Scientist: The target is a HEAT repeat domain-containing protein from Enterobacteriaceae: MTQDIIDLLIRNVESGGASTRMAALKALGEGAPATNEVIACLKKAAEEGGSDTRCAALSALGRIFRK

The starting antibody Fv, with heavy (HC) and light (LC) chains each numbered sequentially, is: VH: EVQLVESGGGLVQPGRSLRLSCAASGFTFSSYAMHWVRQAPGKGLEWVSGIYAITGSTGYADSVKGRFIISRDNAKNSLHLQMNSLRVEDTALYYCAKFSWIKVEIGGGYHEQLDVVWGQGTTVTVSS VL: QSVLTQPPSVSGAPGQRVTISCTGSSSNGGLDDEVHWYQQLPGTAPKLLIYDDDERPSGVPDRFSGSKSGTSASLAITGLQAEDEADYYCQSFDFSLSEPVFGGGTRLTVL

Predicted complex (target, then binder):
């Protein structure tokens, strides 16, 4: 996953509507590296999000550390 | 209480520059994307520019690309818009805005509500 | 050019129902993301009425409702009151550009 796509996904988590935010969180989990920016984005969503956003963010956090 | 207070508007001639500022308080400023939205007299709302928190990336409407520069100072809790090469069509009330998702408790569960905070706006008039 | 199209004006008598449409252009994917609605009273900043197509924030009366179908979104106002006379804007997000997009606005007149 290229850095420009990672940046796009992070911006969509910050500002997109509910469907866009969920898709971006899932996409980060599927293909993003465990960099400081990705971890910060996912931790913020897990701490501050509603139940669905929190669950998606926690799942993505686990996924970015898989081999 | 989240508050946004814009300043720096005024009357200027075409081709000149202005710098707008927005003082933010009541939230962790560095954690949220911030935006400028303008409204020409008698016209609708137009998104002008945004700056994102985590990536620090910026975006601009086509009408202002290359002329306007958004920036933020997280130490001072301030958002800025440098407006260069001003044109008559840039005449508008400029709002600082925070578009954010807040967690709300409903019925023992949590979901997200969109929370949009606007400042009072600062007026920019470009006229010869 | 990303544009959300709204009728320039709508009107209704007190107690009636009106709807305001919001249609996406091909450049912003025909409203692929959720739509939000704002009310702007004269001389004031916009106020959020509806978010995520059909959700009401706390404090907004239930006579305001939203819906979305295909490439079009709609704000419905029932039981029209004089204080509903205002400008109304739809707003969506272009996820491929990560940019907010506003509609042109609709002036509601209460007769």

Colleague: All structures and outcomes here are computed predictions, with no binding measurements behind them.

Scientist: What is the expected effect of HC I54K/S57E on binding?

Colleague: It is expected to diminish binding, so the starting design remains the parent sequence. HC I54, in CDR-H2, lies against target I10, E14, E37 and C41, whereas lysine finds no lasting partner. HC E57 turns a hydrogen bond with target R11 into a salt bridge, but sits near the similarly charged target D7. Lost packing or repulsion could be responsible.

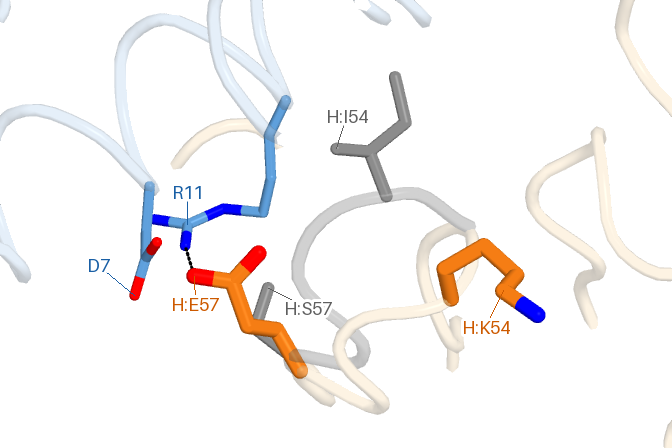
HC I54K/S57E near target D7 and R11, with the old binder overlaid on the new pose, old side chains gray, new ones orange and target residues blue. Here and below, any dashes link polar atoms that lie close in one sampled model; a bond that most other predictions lack is treated as absent in the text.

Scientist: Should I prioritize HC Y32N?

Colleague: There is no particular reason to; predicted binding is about the same, and the parent sequence stays. This CDR-H1 tyrosine hydrogen-bonds to target E48, while the shorter asparagine makes no consistent contact. That bond may be dispensable, or offset by a new one from LC D52 to the backbone of target A18.

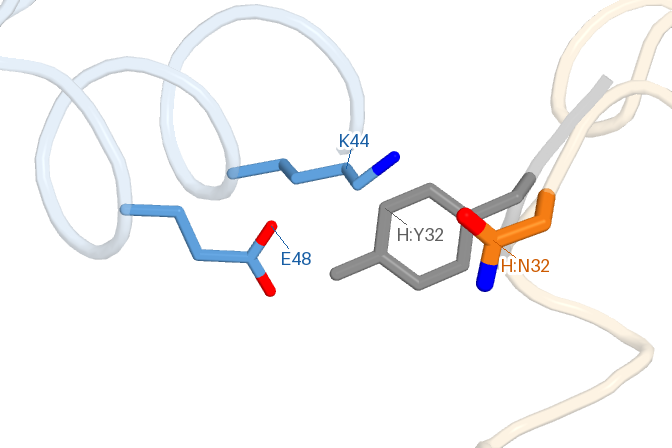
HC Y32N with target K44 and E48.

Scientist: Would HC Y52F strengthen the grip on the target?

Colleague: Yes, it strengthens predicted binding and becomes the parent sequence. Either ring at this CDR-H2 position rests against target R11 and E14, so the contacts don't explain the gain. Possibly, removing the hydroxyl spares the cost of partly burying a polar group.

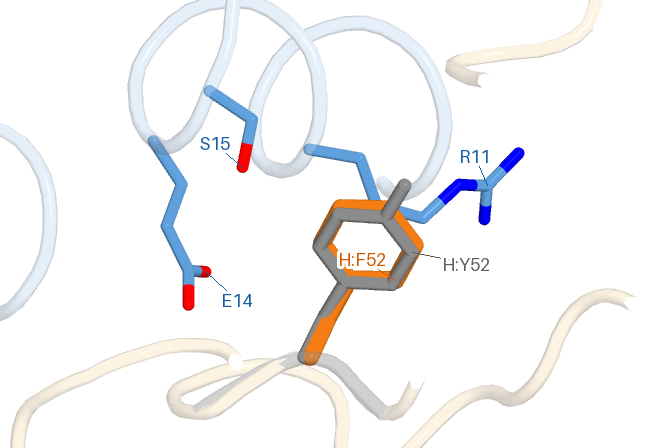
HC Y52F with target R11, E14 and S15.

Scientist: How does HC W101N/LC F93S compare with that new parent sequence?

Colleague: It probably underperforms by a wide margin and is dropped. HC W101, in CDR-H3, hydrogen-bonds to the backbone of target G16 and leans on R21. LC F93, in CDR-L3, covers target N12, S15, G16 and T20. With both replaced by small polar residues, the antibody cannot be placed reliably on the target, suggesting that at least one aromatic helps seat it.

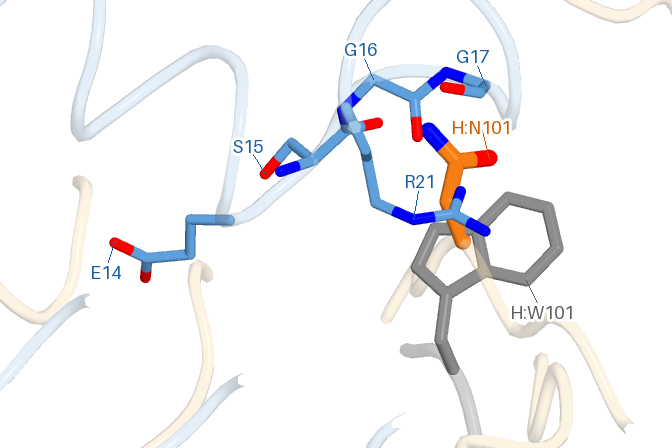
HC W101N overlaid on the earlier design's pose, with target E14, S15, G16, G17 and R21.

Scientist: Would ordering HC S57R/LC F93Y give me a better binder?

Colleague: No, the prediction is an equivalent binder, so neither mutation is kept. HC R57 trades serine's hydrogen bond to target R11 for a salt bridge with D7, while LC S98 picks up a bond to target R11. LC Y93 preserves the ring's packing and adds a hydrogen bond to target N12. Extra polar contacts need not bring a net gain.

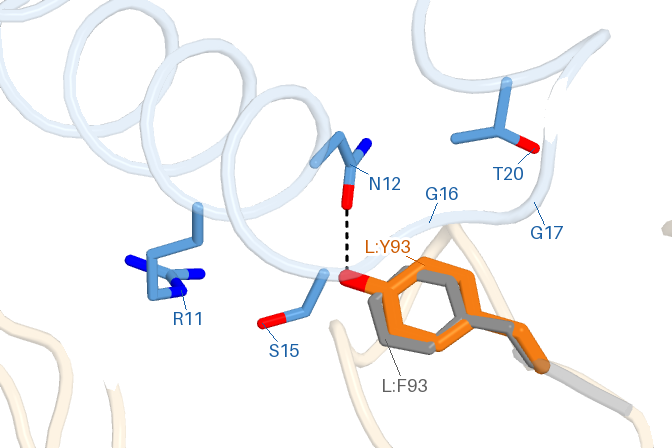
LC F93Y with target R11, N12, S15, G16, G17 and T20.

Scientist: What should I expect from HC F52Y/E112Y?

Colleague: Expect sharply diminished binding; the pair is discarded. HC E112, in CDR-H3, forms a salt bridge with target R21 and hydrogen bonds to T53 and the G50 backbone. Tyrosine loses these, instead touching target G49 and R54 and bonding to the E47 backbone. HC S57, W101 and K103 also lose hydrogen bonds. Removing the acid probably hurts, though this round also reverses the favorable HC Y52F.

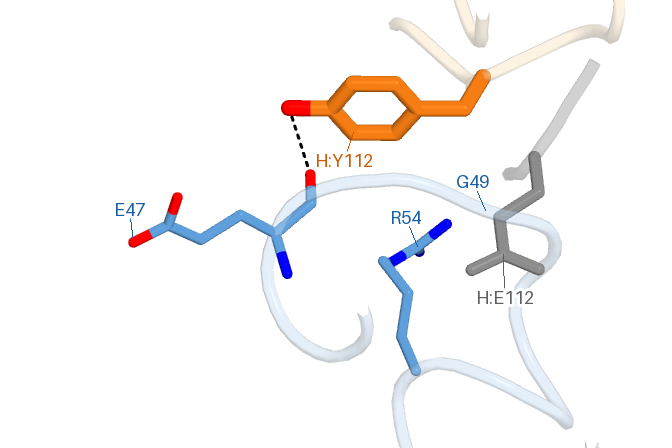
HC E112Y with target E47, G49 and R54, the old binder overlaid on the new pose.

Scientist: Does HC Y32S/I54F deserve priority?

Colleague: No, set it aside; predicted binding falls. HC position 32 only grazes the target with either residue. HC F54 keeps contact with target I10 and C41, loses E37, and reaches E14, A40 and K44. The ring may fit this patch less well than isoleucine despite its reach, but the mutations aren't separated.

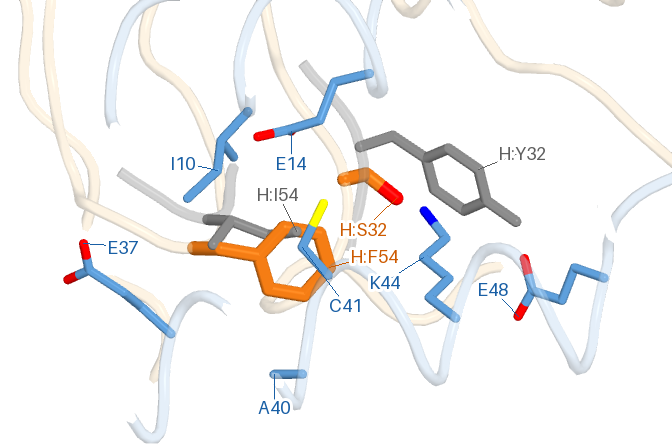
HC Y32S/I54F with target I10, E14, E37, A40, C41, K44 and E48.

Scientist: Would HC W101Y/LC E34D tighten the grip?

Colleague: No, the modelled grip weakens, and the parent sequence stands. HC Y101 still meets target R21 and touches G17, but lacks tryptophan's bond to the G16 backbone. In CDR-L1, LC D34 keeps glutamate's hydrogen bonds to target A18 and S19 but loses the packing against them. Both mutations are conservative, so exact reach seems to matter at one position or both.

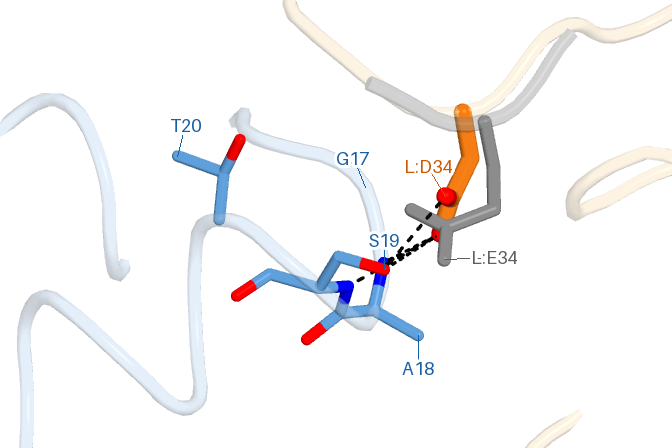
LC E34D with target G17, A18, S19 and T20.

Scientist: How does HC Y110F measure up against the parent sequence?

Colleague: It probably matches it and isn't adopted. This CDR-H3 residue hydrogen-bonds to target S51 backbone to backbone. Phenylalanine does the same, which suggests the hydroxyl contributes little.

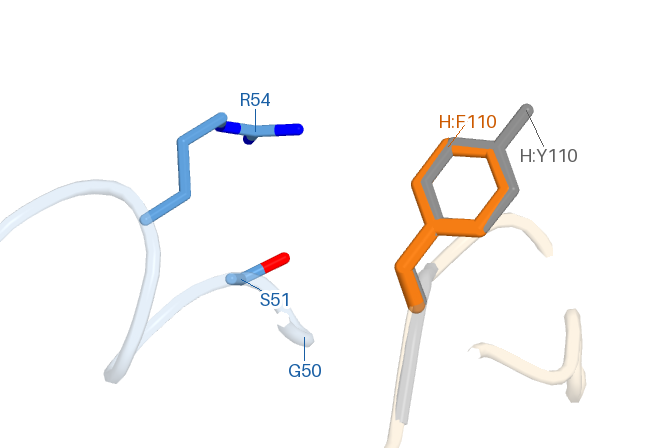
HC Y110F with target G50, S51 and R54.

Scientist: Would HC S31N/A33H be a better binder to order?

Colleague: No, it is predicted to be worse and is left behind. In CDR-H1, HC N31 retains the backbone hydrogen bond to target K44. HC H33 touches target E14 and S15, but loses the bond that alanine's backbone makes to E14. Histidine may be too bulky there, although its effect isn't isolated.

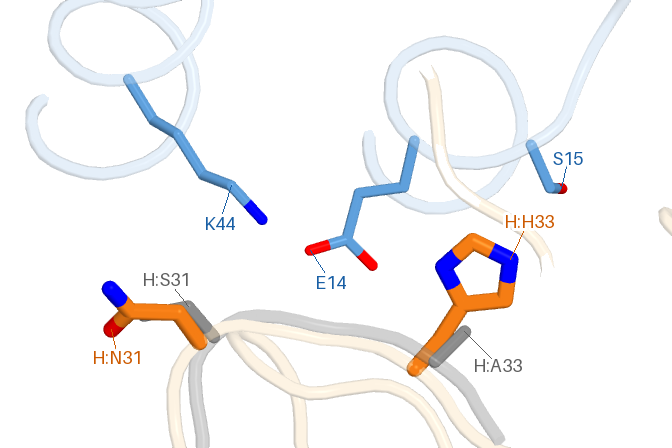
HC S31N/A33H with target E14, S15 and K44.

Scientist: What effect is expected from LC E34Y/F95I?

Colleague: Binding is expected to diminish, so the parent sequence is unchanged. LC Y34 lies against target G17, A18 and S19 without glutamate's hydrogen bonds. In CDR-L3, LC I95 preserves phenylalanine's backbone bond to target N12 and its contact with T20. That makes LC E34Y the likelier cause, though neighboring LC D33 loses contacts too.

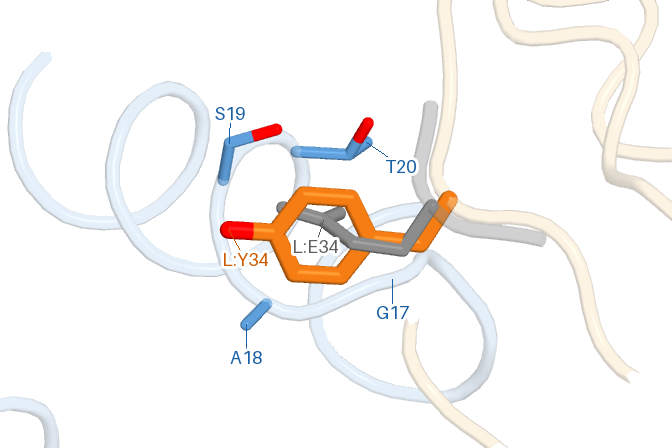
LC E34Y with target G17, A18, S19 and T20.

Scientist: Should I prioritize HC S57T/K103R?

Colleague: Yes, predicted binding rises, and this becomes the parent sequence. HC T57 keeps serine's hydrogen bond to target R11. In CDR-H3, HC R103 retains lysine's bond to the backbone of target E47, adds one to the G49 backbone and extends its packing to G50. Arginine's branched tip can serve several carbonyls, which may outweigh the positive target R54 still nearby. Either mutation could contribute.

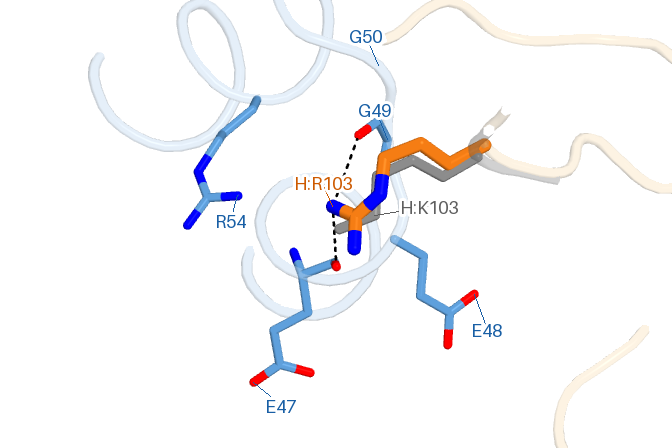
HC K103R with target E47, E48, G49, G50 and R54.

Scientist: Would LC E34L strengthen the hold?

Colleague: No, it weakens predicted binding and is dropped. Leucine touches target G17 and A18, but cannot replace glutamate's hydrogen bonds to the A18 and S19 backbone and the S19 side chain. These target residues begin a helix, where exposed backbone NH groups commonly welcome a carboxylate. That plausibly explains the loss.

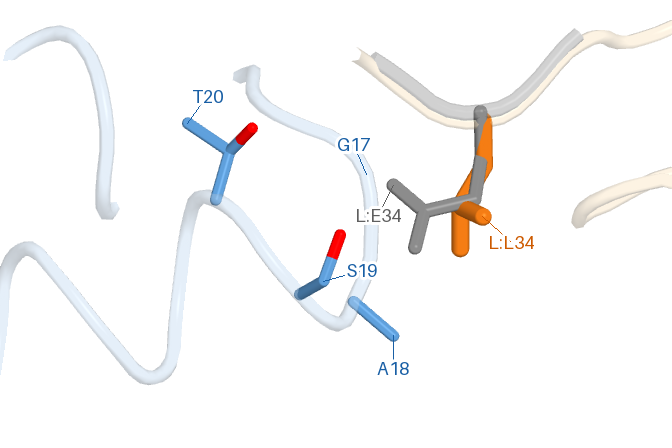
LC E34L with target G17, A18, S19 and T20.

Scientist: How would you rate HC Y32K/E112D against the parent sequence?

Colleague: It probably outperforms it, and takes its place. Where HC Y32 only brushes the target, lysine forms a salt bridge with target E48, despite nearby K44. HC D112 packs less than glutamate but keeps the salt bridge to target R21 and the hydrogen bonds to G50 and T53. HC S31 also regains its backbone bond to target K44. The gain could come from the new charge pair, the shorter acid or both.

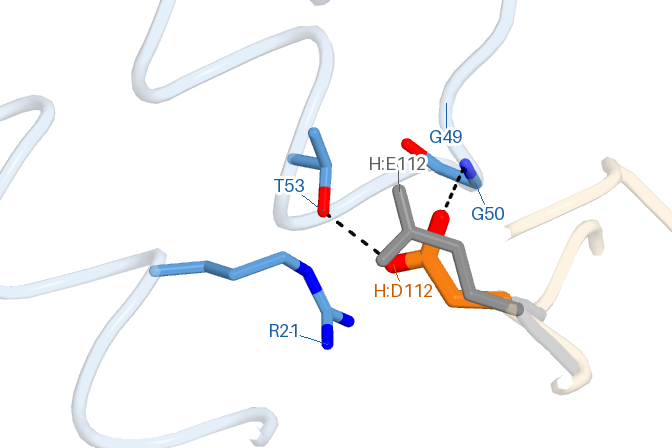
HC E112D with target R21, G49, G50 and T53.

Scientist: Would ordering HC F52I/Y110Q improve on what I have now?

Colleague: No, it is predicted to be a far worse binder and isn't kept. HC I52 still touches target R11 and E14 and adds I10, but HC T55 leaves target D7 and I10, and HC T57 loses its bond to target R11. HC Q110 keeps the backbone bond with target S51, trading contact with G50 for a hydrogen bond to R54. One reading is that the HC F52 ring positions its loop, though losing either aromatic could matter.

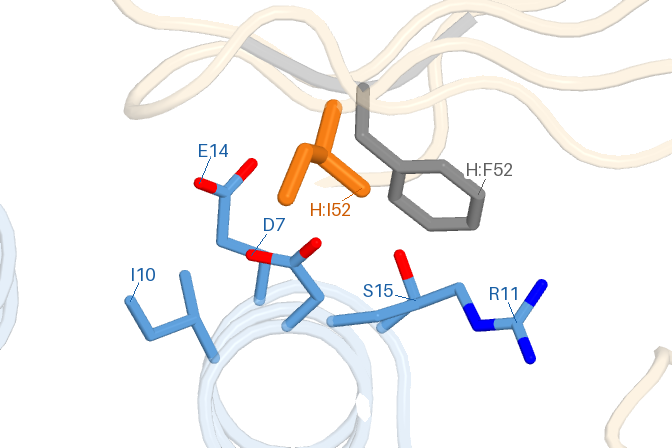
HC F52I with target D7, I10, R11, E14 and S15.

Scientist: What is the expected effect of HC D112F?

Colleague: It is expected to diminish binding greatly, so aspartate stays. Phenylalanine gives up the polar links to target R21, G50 and T53 and merely rests against R54. HC W101 and R103 each lose a bond to the target backbone as well. This lone mutation echoes the round with tyrosine here and suggests that the acid anchors CDR-H3.

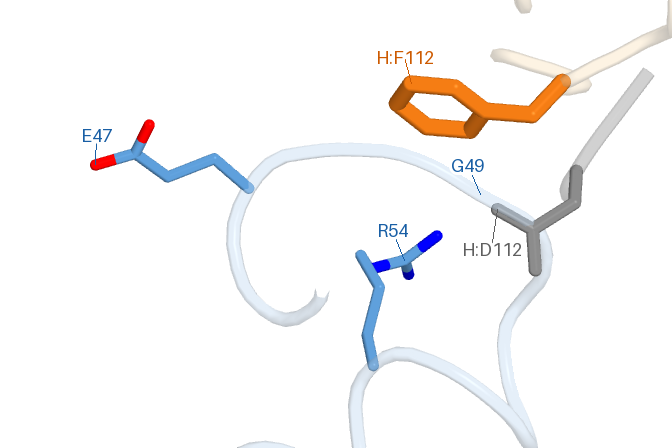
HC D112F with target E47, G49 and R54, the old binder overlaid on the new pose.

Scientist: Should HC F52R/Y110L be a priority?

Colleague: No, leave it out; predicted binding falls steeply. HC R52 hydrogen-bonds to target S15, but loses the ring's contact with E14 and brings positive charge beside R11. The bond from HC T57 to target R11 disappears again. HC L110 keeps the backbone bond with target S51 but no longer covers G50. Repulsion is a plausible cause, as is the loss of either ring.

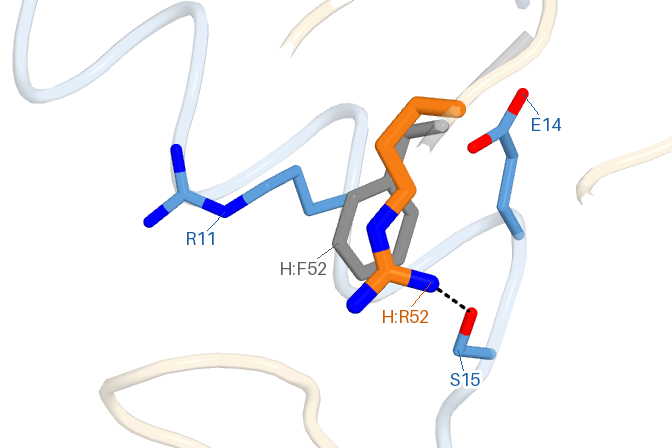
HC F52R with target R11, E14 and S15.

Scientist: Would HC T55Y strengthen the grip?

Colleague: No, the computed grip is much weaker, and the parent sequence stays. This CDR-H2 threonine nestles against target D7 and I10. Tyrosine meets target E37 instead, and HC T57 loses its hydrogen bond to target R11. The ring probably cannot fit where threonine sits.

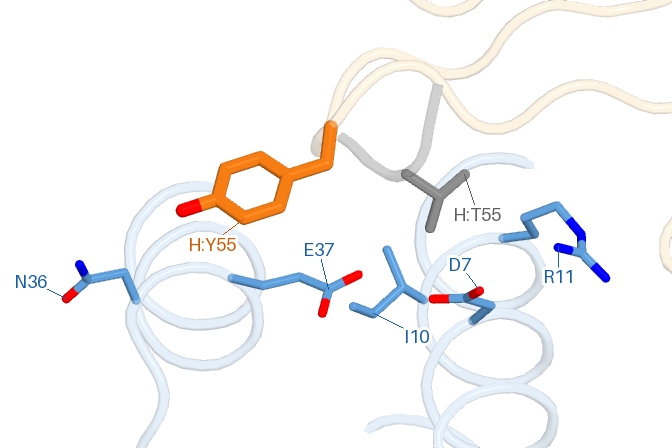
HC T55Y with target D7, I10, R11, N36 and E37.

Scientist: Which design comes out best overall?

Colleague: The one carrying HC Y32K/Y52F/S57T/K103R/E112D, with LC unchanged. It is predicted to bind far better than the starting design, and its interface is modelled with confidence.

Its sequence is: VH: EVQLVESGGGLVQPGRSLRLSCAASGFTFSSKAMHWVRQAPGKGLEWVSGIFAITGTTGYADSVKGRFIISRDNAKNSLHLQMNSLRVEDTALYYCAKFSWIRVEIGGGYHDQLDVVWGQGTTVTVSS VL: QSVLTQPPSVSGAPGQRVTISCTGSSSNGGLDDEVHWYQQLPGTAPKLLIYDDDERPSGVPDRFSGSKSGTSASLAITGLQAEDEADYYCQSFDFSLSEPVFGGGTRLTVL

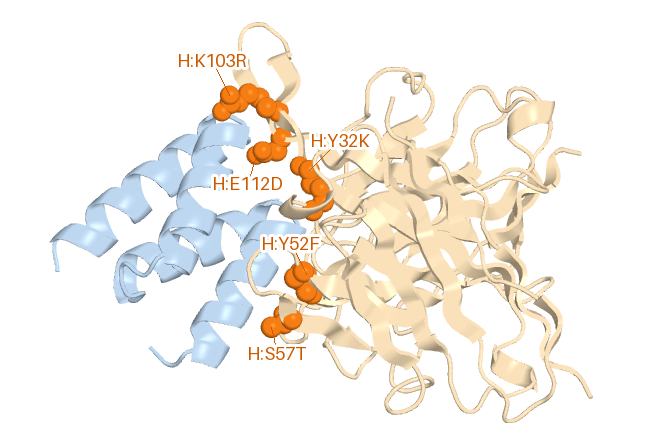
The whole final complex, with the target pale blue, the binder pale orange and side chains that differ from the start as orange spheres.

Scientist: So what does this target want from a binder?

Colleague: The predictions favor two acidic anchors. One is HC position 112, aspartate in the best design, facing target R21, G50 and T53. The other is LC E34, facing the helix start at target A18 and S19. They also favor designs with HC K32 pairing with target E48 and HC R103 bonding to the backbone around it, although each arrives alongside another mutation.

Along the target helix bearing D7, I10, R11 and E14, the preferred CDR-H2 has phenylalanine at HC 52, isoleucine at HC 54, compact threonine at HC 55 and a small hydroxyl side chain at HC 57. Around target G16, the predictions support keeping HC W101 and an aromatic at LC 93. HC 110 bonds through its backbone and accepts tyrosine or phenylalanine.

They argue most directly against replacing either acid with a hydrophobic or aromatic residue, and against a large ring at HC 55. Paired mutations also caution against removing the rings at HC 52 and 110, or placing positive charge at HC 52 beside target R11.